# Fitting an antibody Fv to a disulfide oxidoreductase

The starting design is an antibody Fv whose heavy chain (HC) and light chain (LC) both rest against the target, a disulfide oxidoreductase.

Target: MDQVTRDMTIMEVVNKHPQCIRVFYQHGLFCIGCSVAYRETVEQGAAAHGIEVEQLMRELNQAAGDKPGS

Starting design: VH: EVKLEESGGGLVQAGGSMKLSCVASGFTFSNFFFNWVRQSPEKGLEWVAEIRSKADNYATHYAESVKGRFSISRDDSRSTVYLQMNNLRAEDTGIYYCTRGLKKGIRTMGYWGQGTSVTVSS VL: DIVLTQSPASLAVSPGQRATISCRPSESASEGTFTFMNWFQQKPGQPPKLLIYANDILASGVPARFTGSGSGTDFSLNIHPMEEDDIAMYFCQQEQENFFTFGGGTKLEIK

Every structure here, and every gain, loss or tie, is computed rather than measured. Antibody residues are marked HC or LC, and unmarked residues are the target's. Numbering is sequential along each chain, not by an antibody scheme.

LC F34, LC F36 and LC Y53 together cover a largely hydrophobic patch of V14, I21, Y25 and I32. Beside it, LC D56 forms a salt bridge with R22, and LC E95 hydrogen-bonds to Y25. The heavy chain follows the target loop from G28 to C34, with HC R107, HC R52 and HC D56 hydrogen-bonding to the backbone of I32, G33 and neighbouring S35, respectively. This design is the first lead.

## The light-chain loops and CDR-H3

Would LC T35→S bind the target more weakly than the current lead, or more strongly? Probably neither: the prediction is roughly equal, and the lead stays. Both side chains only graze I32, so threonine's methyl group seems dispensable. HC D56 loses its hydrogen bond to the S35 backbone without evident cost.

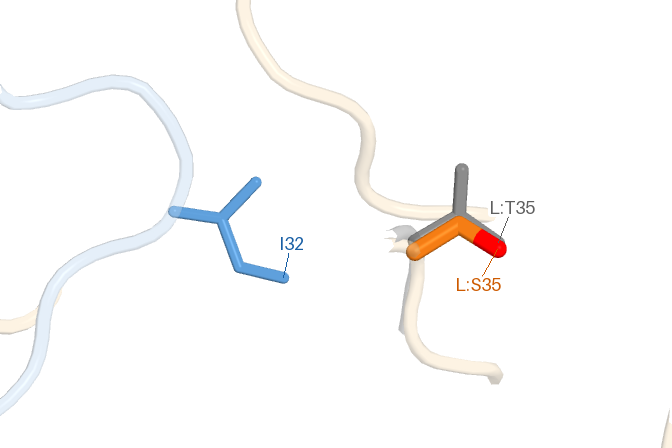
LC T35→S beside I32, with the old side chain gray, the new one orange and target residues blue. The close-ups each come from a single predicted structure, whose polar contacts are dashed; the text goes by what most predictions agree on, which may be fewer bonds.

What is the binding consequence of LC T35→I, LC F36→Y and LC D56→S together? Greatly reduced predicted binding. The design has no reliable pose, so only the old contacts offer clues. Serine cannot keep the R22 salt bridge, and tyrosine brings a hydroxyl to a ring that lay against I21, Y25 and I32, but no single mutation can be blamed.

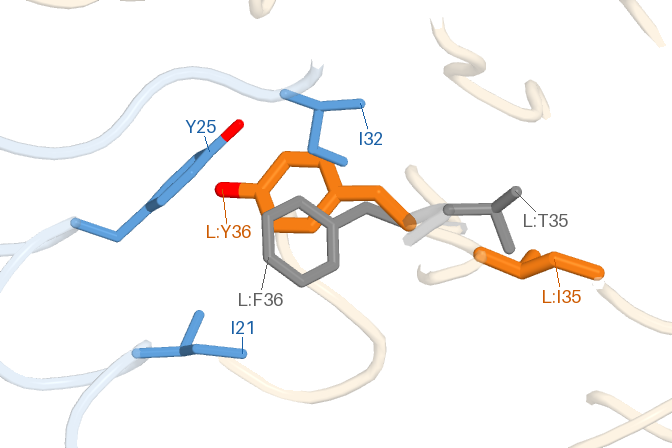
LC F36→Y and LC T35→I, laid onto the earlier pose, with I21, Y25 and I32.

How should a design with HC K103→N, HC R107→L and LC F34→Y rank against the current lead? Below it in predicted binding. Its placement is uncertain. In the lead, HC K103 and HC R107 hydrogen-bond to the backbone of Q26 and I32, and LC F34 touches V14, I21 and I32. Lost hydrogen bonds or added polarity on that patch could each contribute.

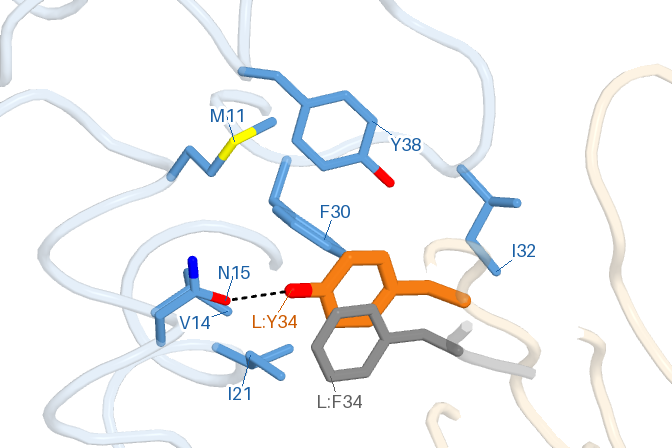
LC F34→Y among M11, V14, I21, F30 and I32.

Before LC F36→Q goes on the order sheet, does it hurt binding? Yes, predicted binding suffers badly. No dependable pose emerges, but the likely cause is a polar amide replacing the hydrophobic ring that covers I21, Y25 and I32.

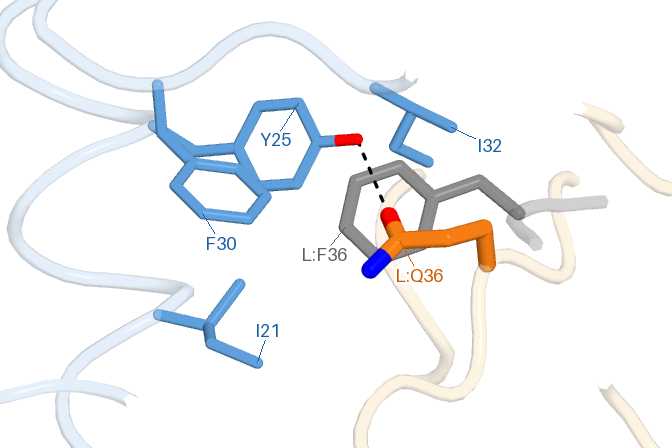
LC F36→Q with I21, Y25, F30 and I32.

Would LC I57→L weaken binding or strengthen it? Probably neither: the two are computed to be about equal, and the mutation is not kept. This CDR-L2 side chain moves from R22 to Q26, one helical turn along, in what looks like an even trade.

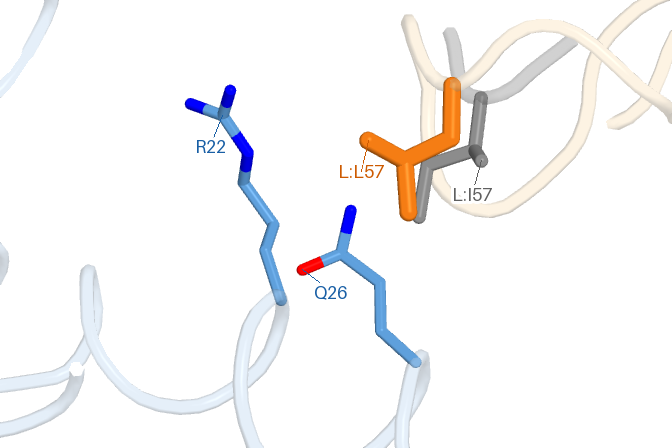
LC I57→L with R22 and Q26.

What does HC R107→S do to binding? It reduces predicted binding. Arginine lies against C31 and hydrogen-bonds to the I32 backbone. Serine is presumably too short to do the same, though the new pose is too uncertain to confirm this.

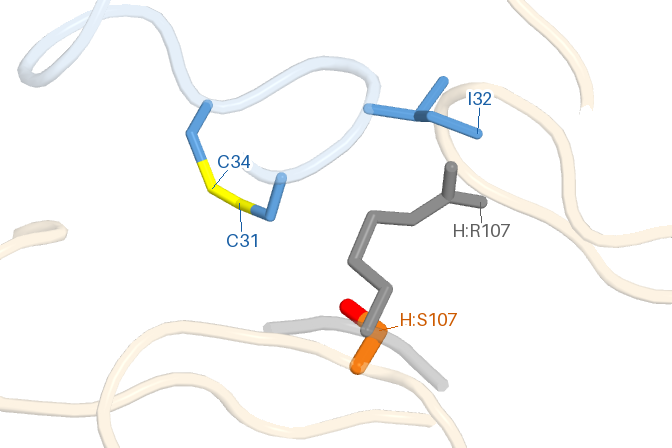
HC R107→S with C31, I32 and C34.

Where does a design with HC K104→Y, LC D56→E and LC E97→L rank? Below the current lead in predicted binding. The original residues meet A48 and H49, R22, and I32 and G33, respectively. Glutamate keeps the charge that pairs with R22 but changes its reach, while the other mutations remove charges. Without a trustworthy pose, the cause stays open.

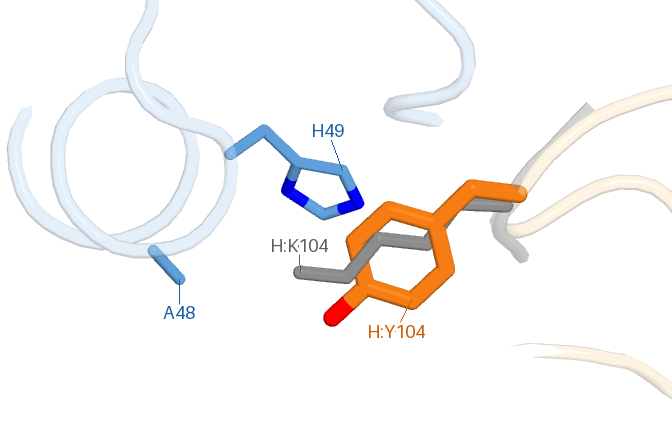
HC K104→Y with A48 and H49.

Before HC I106→L, LC F36→V and LC I57→L are ordered together, do they hurt binding? No, they are predicted to help greatly, and this design becomes the current lead. HC L106 keeps Y25 and G28 and also reaches C31. The smaller LC V36 gives up I21 but holds Y25 and I32, while LC L57 adds Y25 and Q26 to R22.

Elsewhere, HC K103 gains G28, LC F34 gains P18 and LC E95 settles against Y25, while LC E97 leaves I32. All three mutations preserve hydrophobicity, which suggests a better fit of shape around Y25. None can take the credit alone, and LC I57→L by itself is neutral.

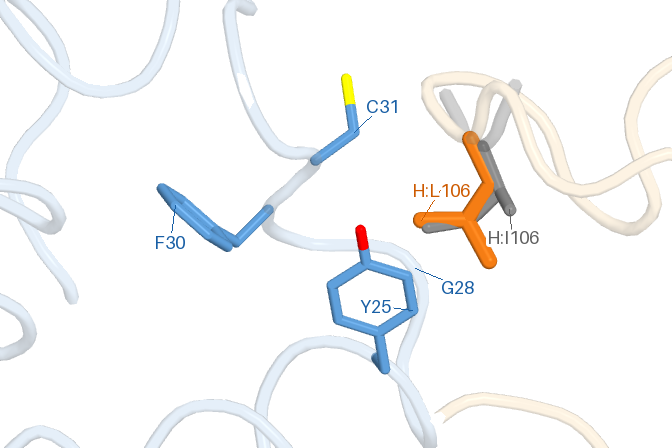
HC I106→L with Y25, G28, F30 and C31.

## The patch around I21, Y25 and I32

Would LC F34→L bind more weakly than the current lead, or more strongly? More strongly, the prediction says, and it is carried forward into the lead. Phenylalanine rests on P18 and I21, whereas leucine meets I21, F30 and I32. A branched, flexible side chain may settle into this hydrophobic patch better than a flat ring. LC E95 loses its packing against Y25 along the way.

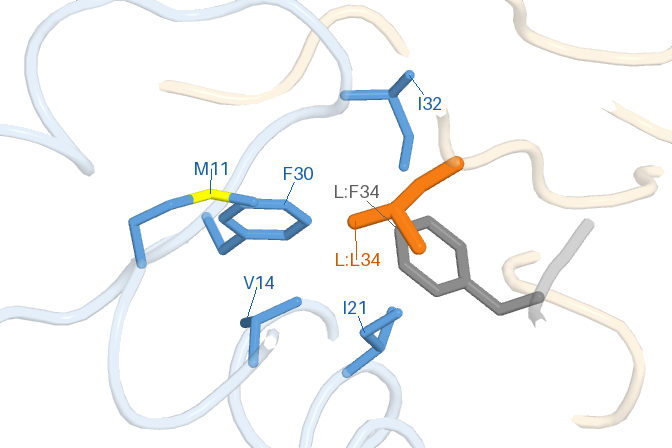
LC F34→L, the old binder laid onto the new pose, with M11, V14, I21, F30 and I32.

What is the consequence of HC T108→I? Reduced predicted binding. Threonine only brushes Y25, while isoleucine presses against it, so the contacts do not explain the loss. Added contact need not mean a better fit.

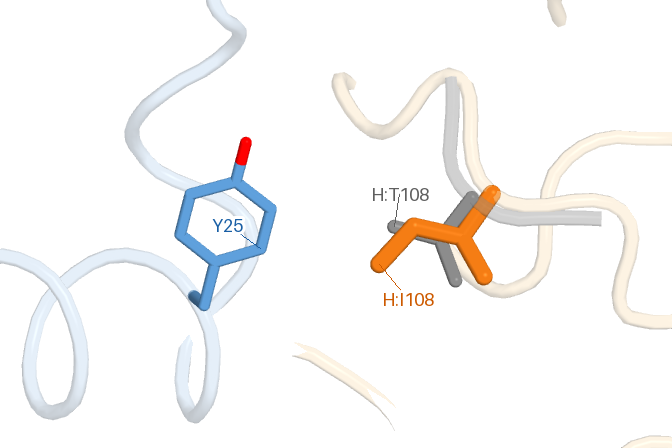
HC T108→I beside Y25.

How should a design with HC F33→N, LC L34→F and LC E97→K rank? Below the current lead in modelled binding. HC N33 loses the contact with C34, and LC F34 keeps I21 but not F30 or I32. LC K97 still touches G33 despite its reversed charge. The result agrees with the earlier preference for LC L34, although any of the mutations may contribute.

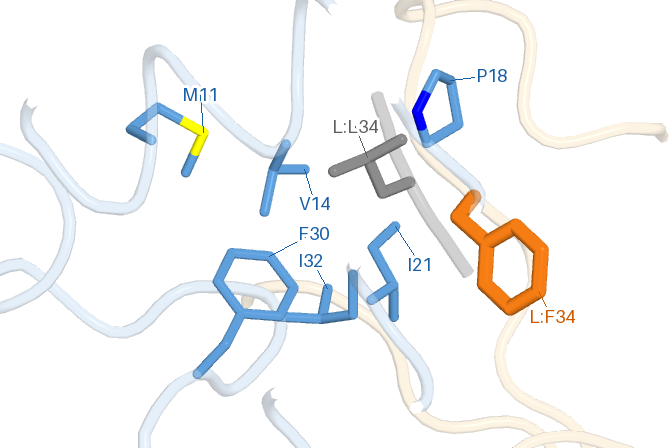
LC L34→F with M11, V14, P18, I21, F30 and I32.

Before LC V36→T is ordered, does it hurt binding? Yes, computed binding falls sharply. Threonine keeps I32 but loses Y25. New hydrogen bonds from HC T108 to Y25 and from LC T33 to the P18 backbone do not compensate. Threonine is nearly valine's shape, with a hydroxyl replacing a methyl, so polarity is the likely problem, as with glutamine here.

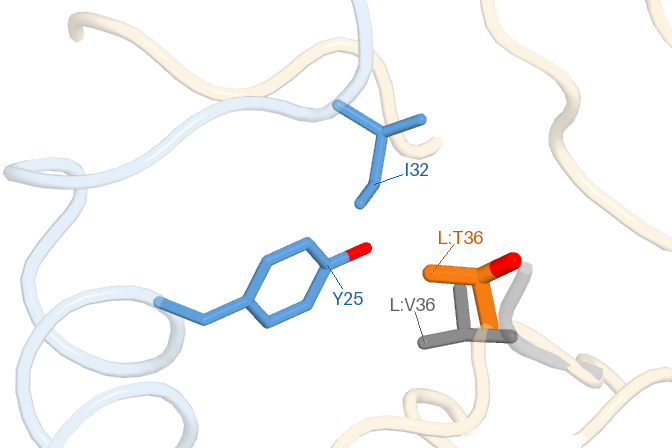
LC V36→T, the old binder laid onto the new pose, with Y25 and I32.

Would LC L34→I, LC Y53→I and LC L57→F make binding weaker or stronger? Much weaker, by prediction. LC I34 keeps I32 but trades I21 and F30 for M11 and V14. LC I53 still meets Y25, though neighbouring LC A54 no longer does, and LC F57 keeps Q26 but loses R22. All the new residues are hydrophobic, so shape appears to matter too.

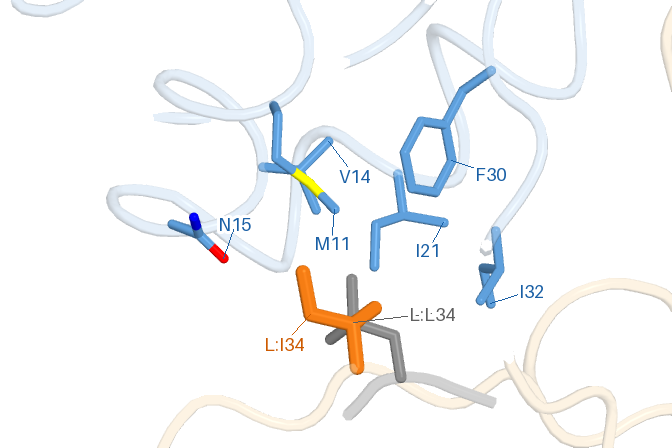
LC L34→I with M11, V14, I21, F30 and I32.

## The cysteine-bearing loop and its flanks

What follows from HC G105→Q, HC R107→Y and LC L57→Q? Greatly reduced predicted binding. With no credible pose, the reasons are tentative. HC G105 skims G28, C31 and C34, where a side chain might not fit. Tyrosine may miss arginine's bond to the I32 backbone, and glutamine replaces a leucine that rests on R22 and Q26.

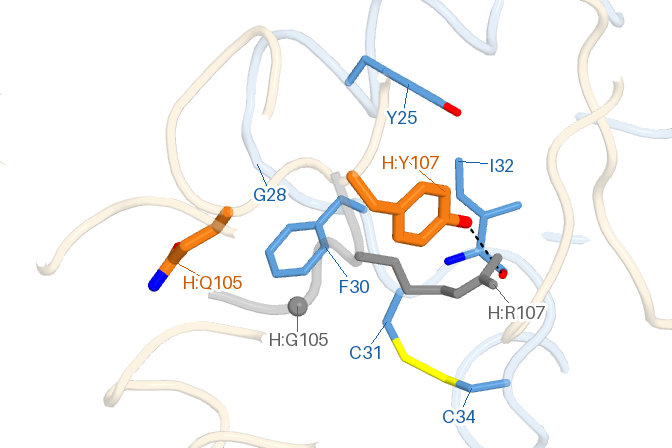
HC R107→Y and HC G105→Q with Y25, G28, F30, C31, I32 and C34.

Where does a design with HC F33→Y, HC D56→G and LC T35→L rank? Far below the current lead in expected binding. Glycine gives up aspartate's contact with C34 and its hydrogen bonds to the side chain and backbone of S35. HC Y33 only grazes C34, and LC L35 has no lasting contact. The lost hydrogen bonds are a plausible cause, but are not tested separately.

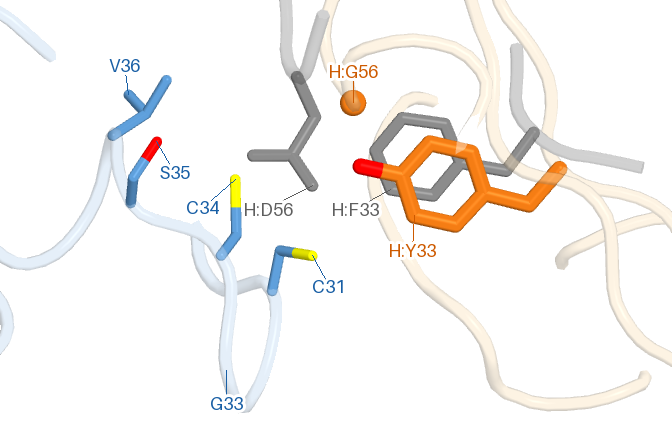
HC D56→G and HC F33→Y with C31, G33, C34, S35 and V36.

Before HC L106→H, LC D56→F and LC L57→I go on the order sheet, do they hurt binding? Yes, predicted binding suffers severely. HC H106 keeps Y25 but loses G28, and LC I57 trades Q26 for Y25. LC F56 cannot form the R22 salt bridge and instead meets P18, Q19, I21 and G69. The pose shifts, pulling HC F33 off C34 and breaking the bonds from HC D56 to S35, so the damage seems to spread beyond the mutated sites.

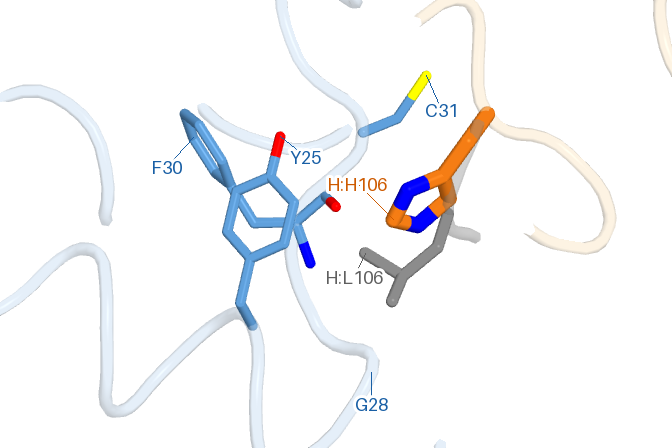
HC L106→H with Y25, G28, F30 and C31.

Would HC R107→S, now made in the current lead, bind more weakly or more strongly? Much more weakly, by prediction. Arginine lies along C31 and C34 and hydrogen-bonds to the I32 backbone, whereas serine scarcely reaches C31. HC R52 picks up a bond to that backbone without rescuing the design, which suggests that the packing of HC R107 matters as well.

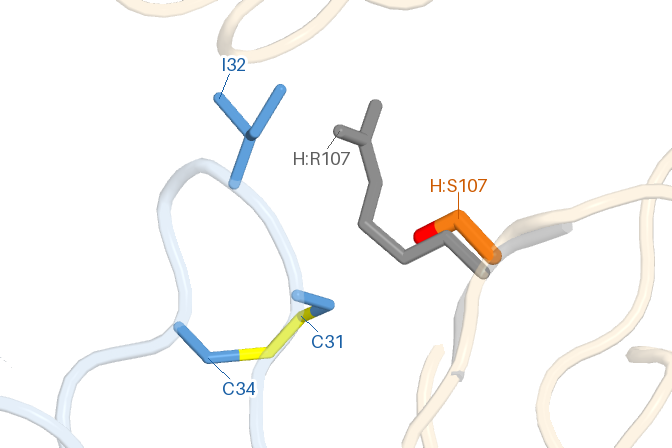
HC R107→S with C31, I32 and C34.

What does LC T35→L do on its own? It reduces predicted binding. Both residues only skim I32, and LC E95 even regains packing against Y25, so the contacts offer no explanation. Since serine is tolerated here, this CDR-L1 position may prefer a small polar residue.

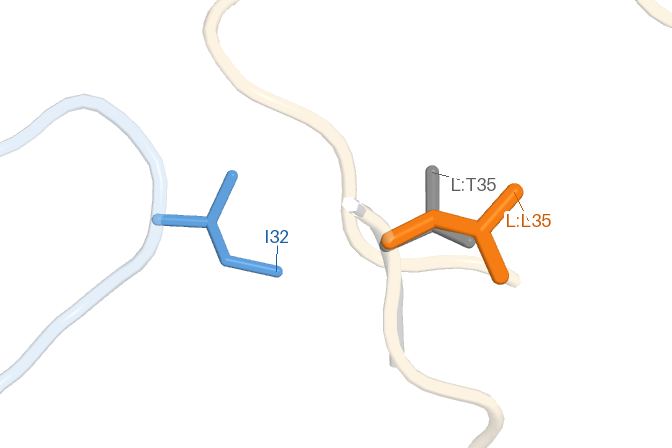
LC T35→L beside I32.

## The whole interface

The best design carries HC I106→L, LC F34→L, LC F36→V and LC I57→L. It is predicted to bind far better than the starting design, with moderate confidence in the modelled interface.

Final design: VH: EVKLEESGGGLVQAGGSMKLSCVASGFTFSNFFFNWVRQSPEKGLEWVAEIRSKADNYATHYAESVKGRFSISRDDSRSTVYLQMNNLRAEDTGIYYCTRGLKKGLRTMGYWGQGTSVTVSS VL: DIVLTQSPASLAVSPGQRATISCRPSESASEGTLTVMNWFQQKPGQPPKLLIYANDLLASGVPARFTGSGSGTDFSLNIHPMEEDDIAMYFCQQEQENFFTFGGGTKLEIK

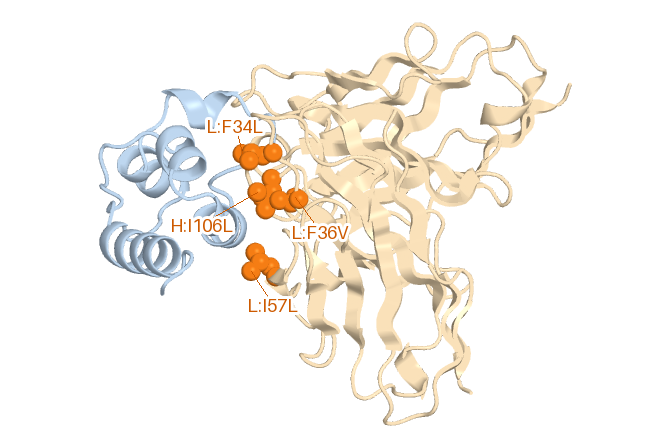
The final complex, with the target pale blue, the binder pale orange and side chains that differ from the start as orange spheres.

What does this target want from a binder? Over I21, Y25, F30 and I32, the predictions favor medium-sized aliphatic side chains. LC L34 has support from a single mutation, while LC V36, LC L57 and HC L106 succeed as a group. Along the cysteine-bearing loop, they favor the long side chain of HC R107, which combines packing with a backbone hydrogen bond. The best design also keeps HC F33 on C34, HC D56 bonded to S35 and LC D56 paired with R22, though the evidence for these comes only from combined mutations.

The predictions argue against a polar replacement for LC V36, a short one for HC R107, and larger hydrophobic residues in place of LC T35 or HC T108. They favor a closely fitted hydrophobic centre with the surrounding polar contacts preserved.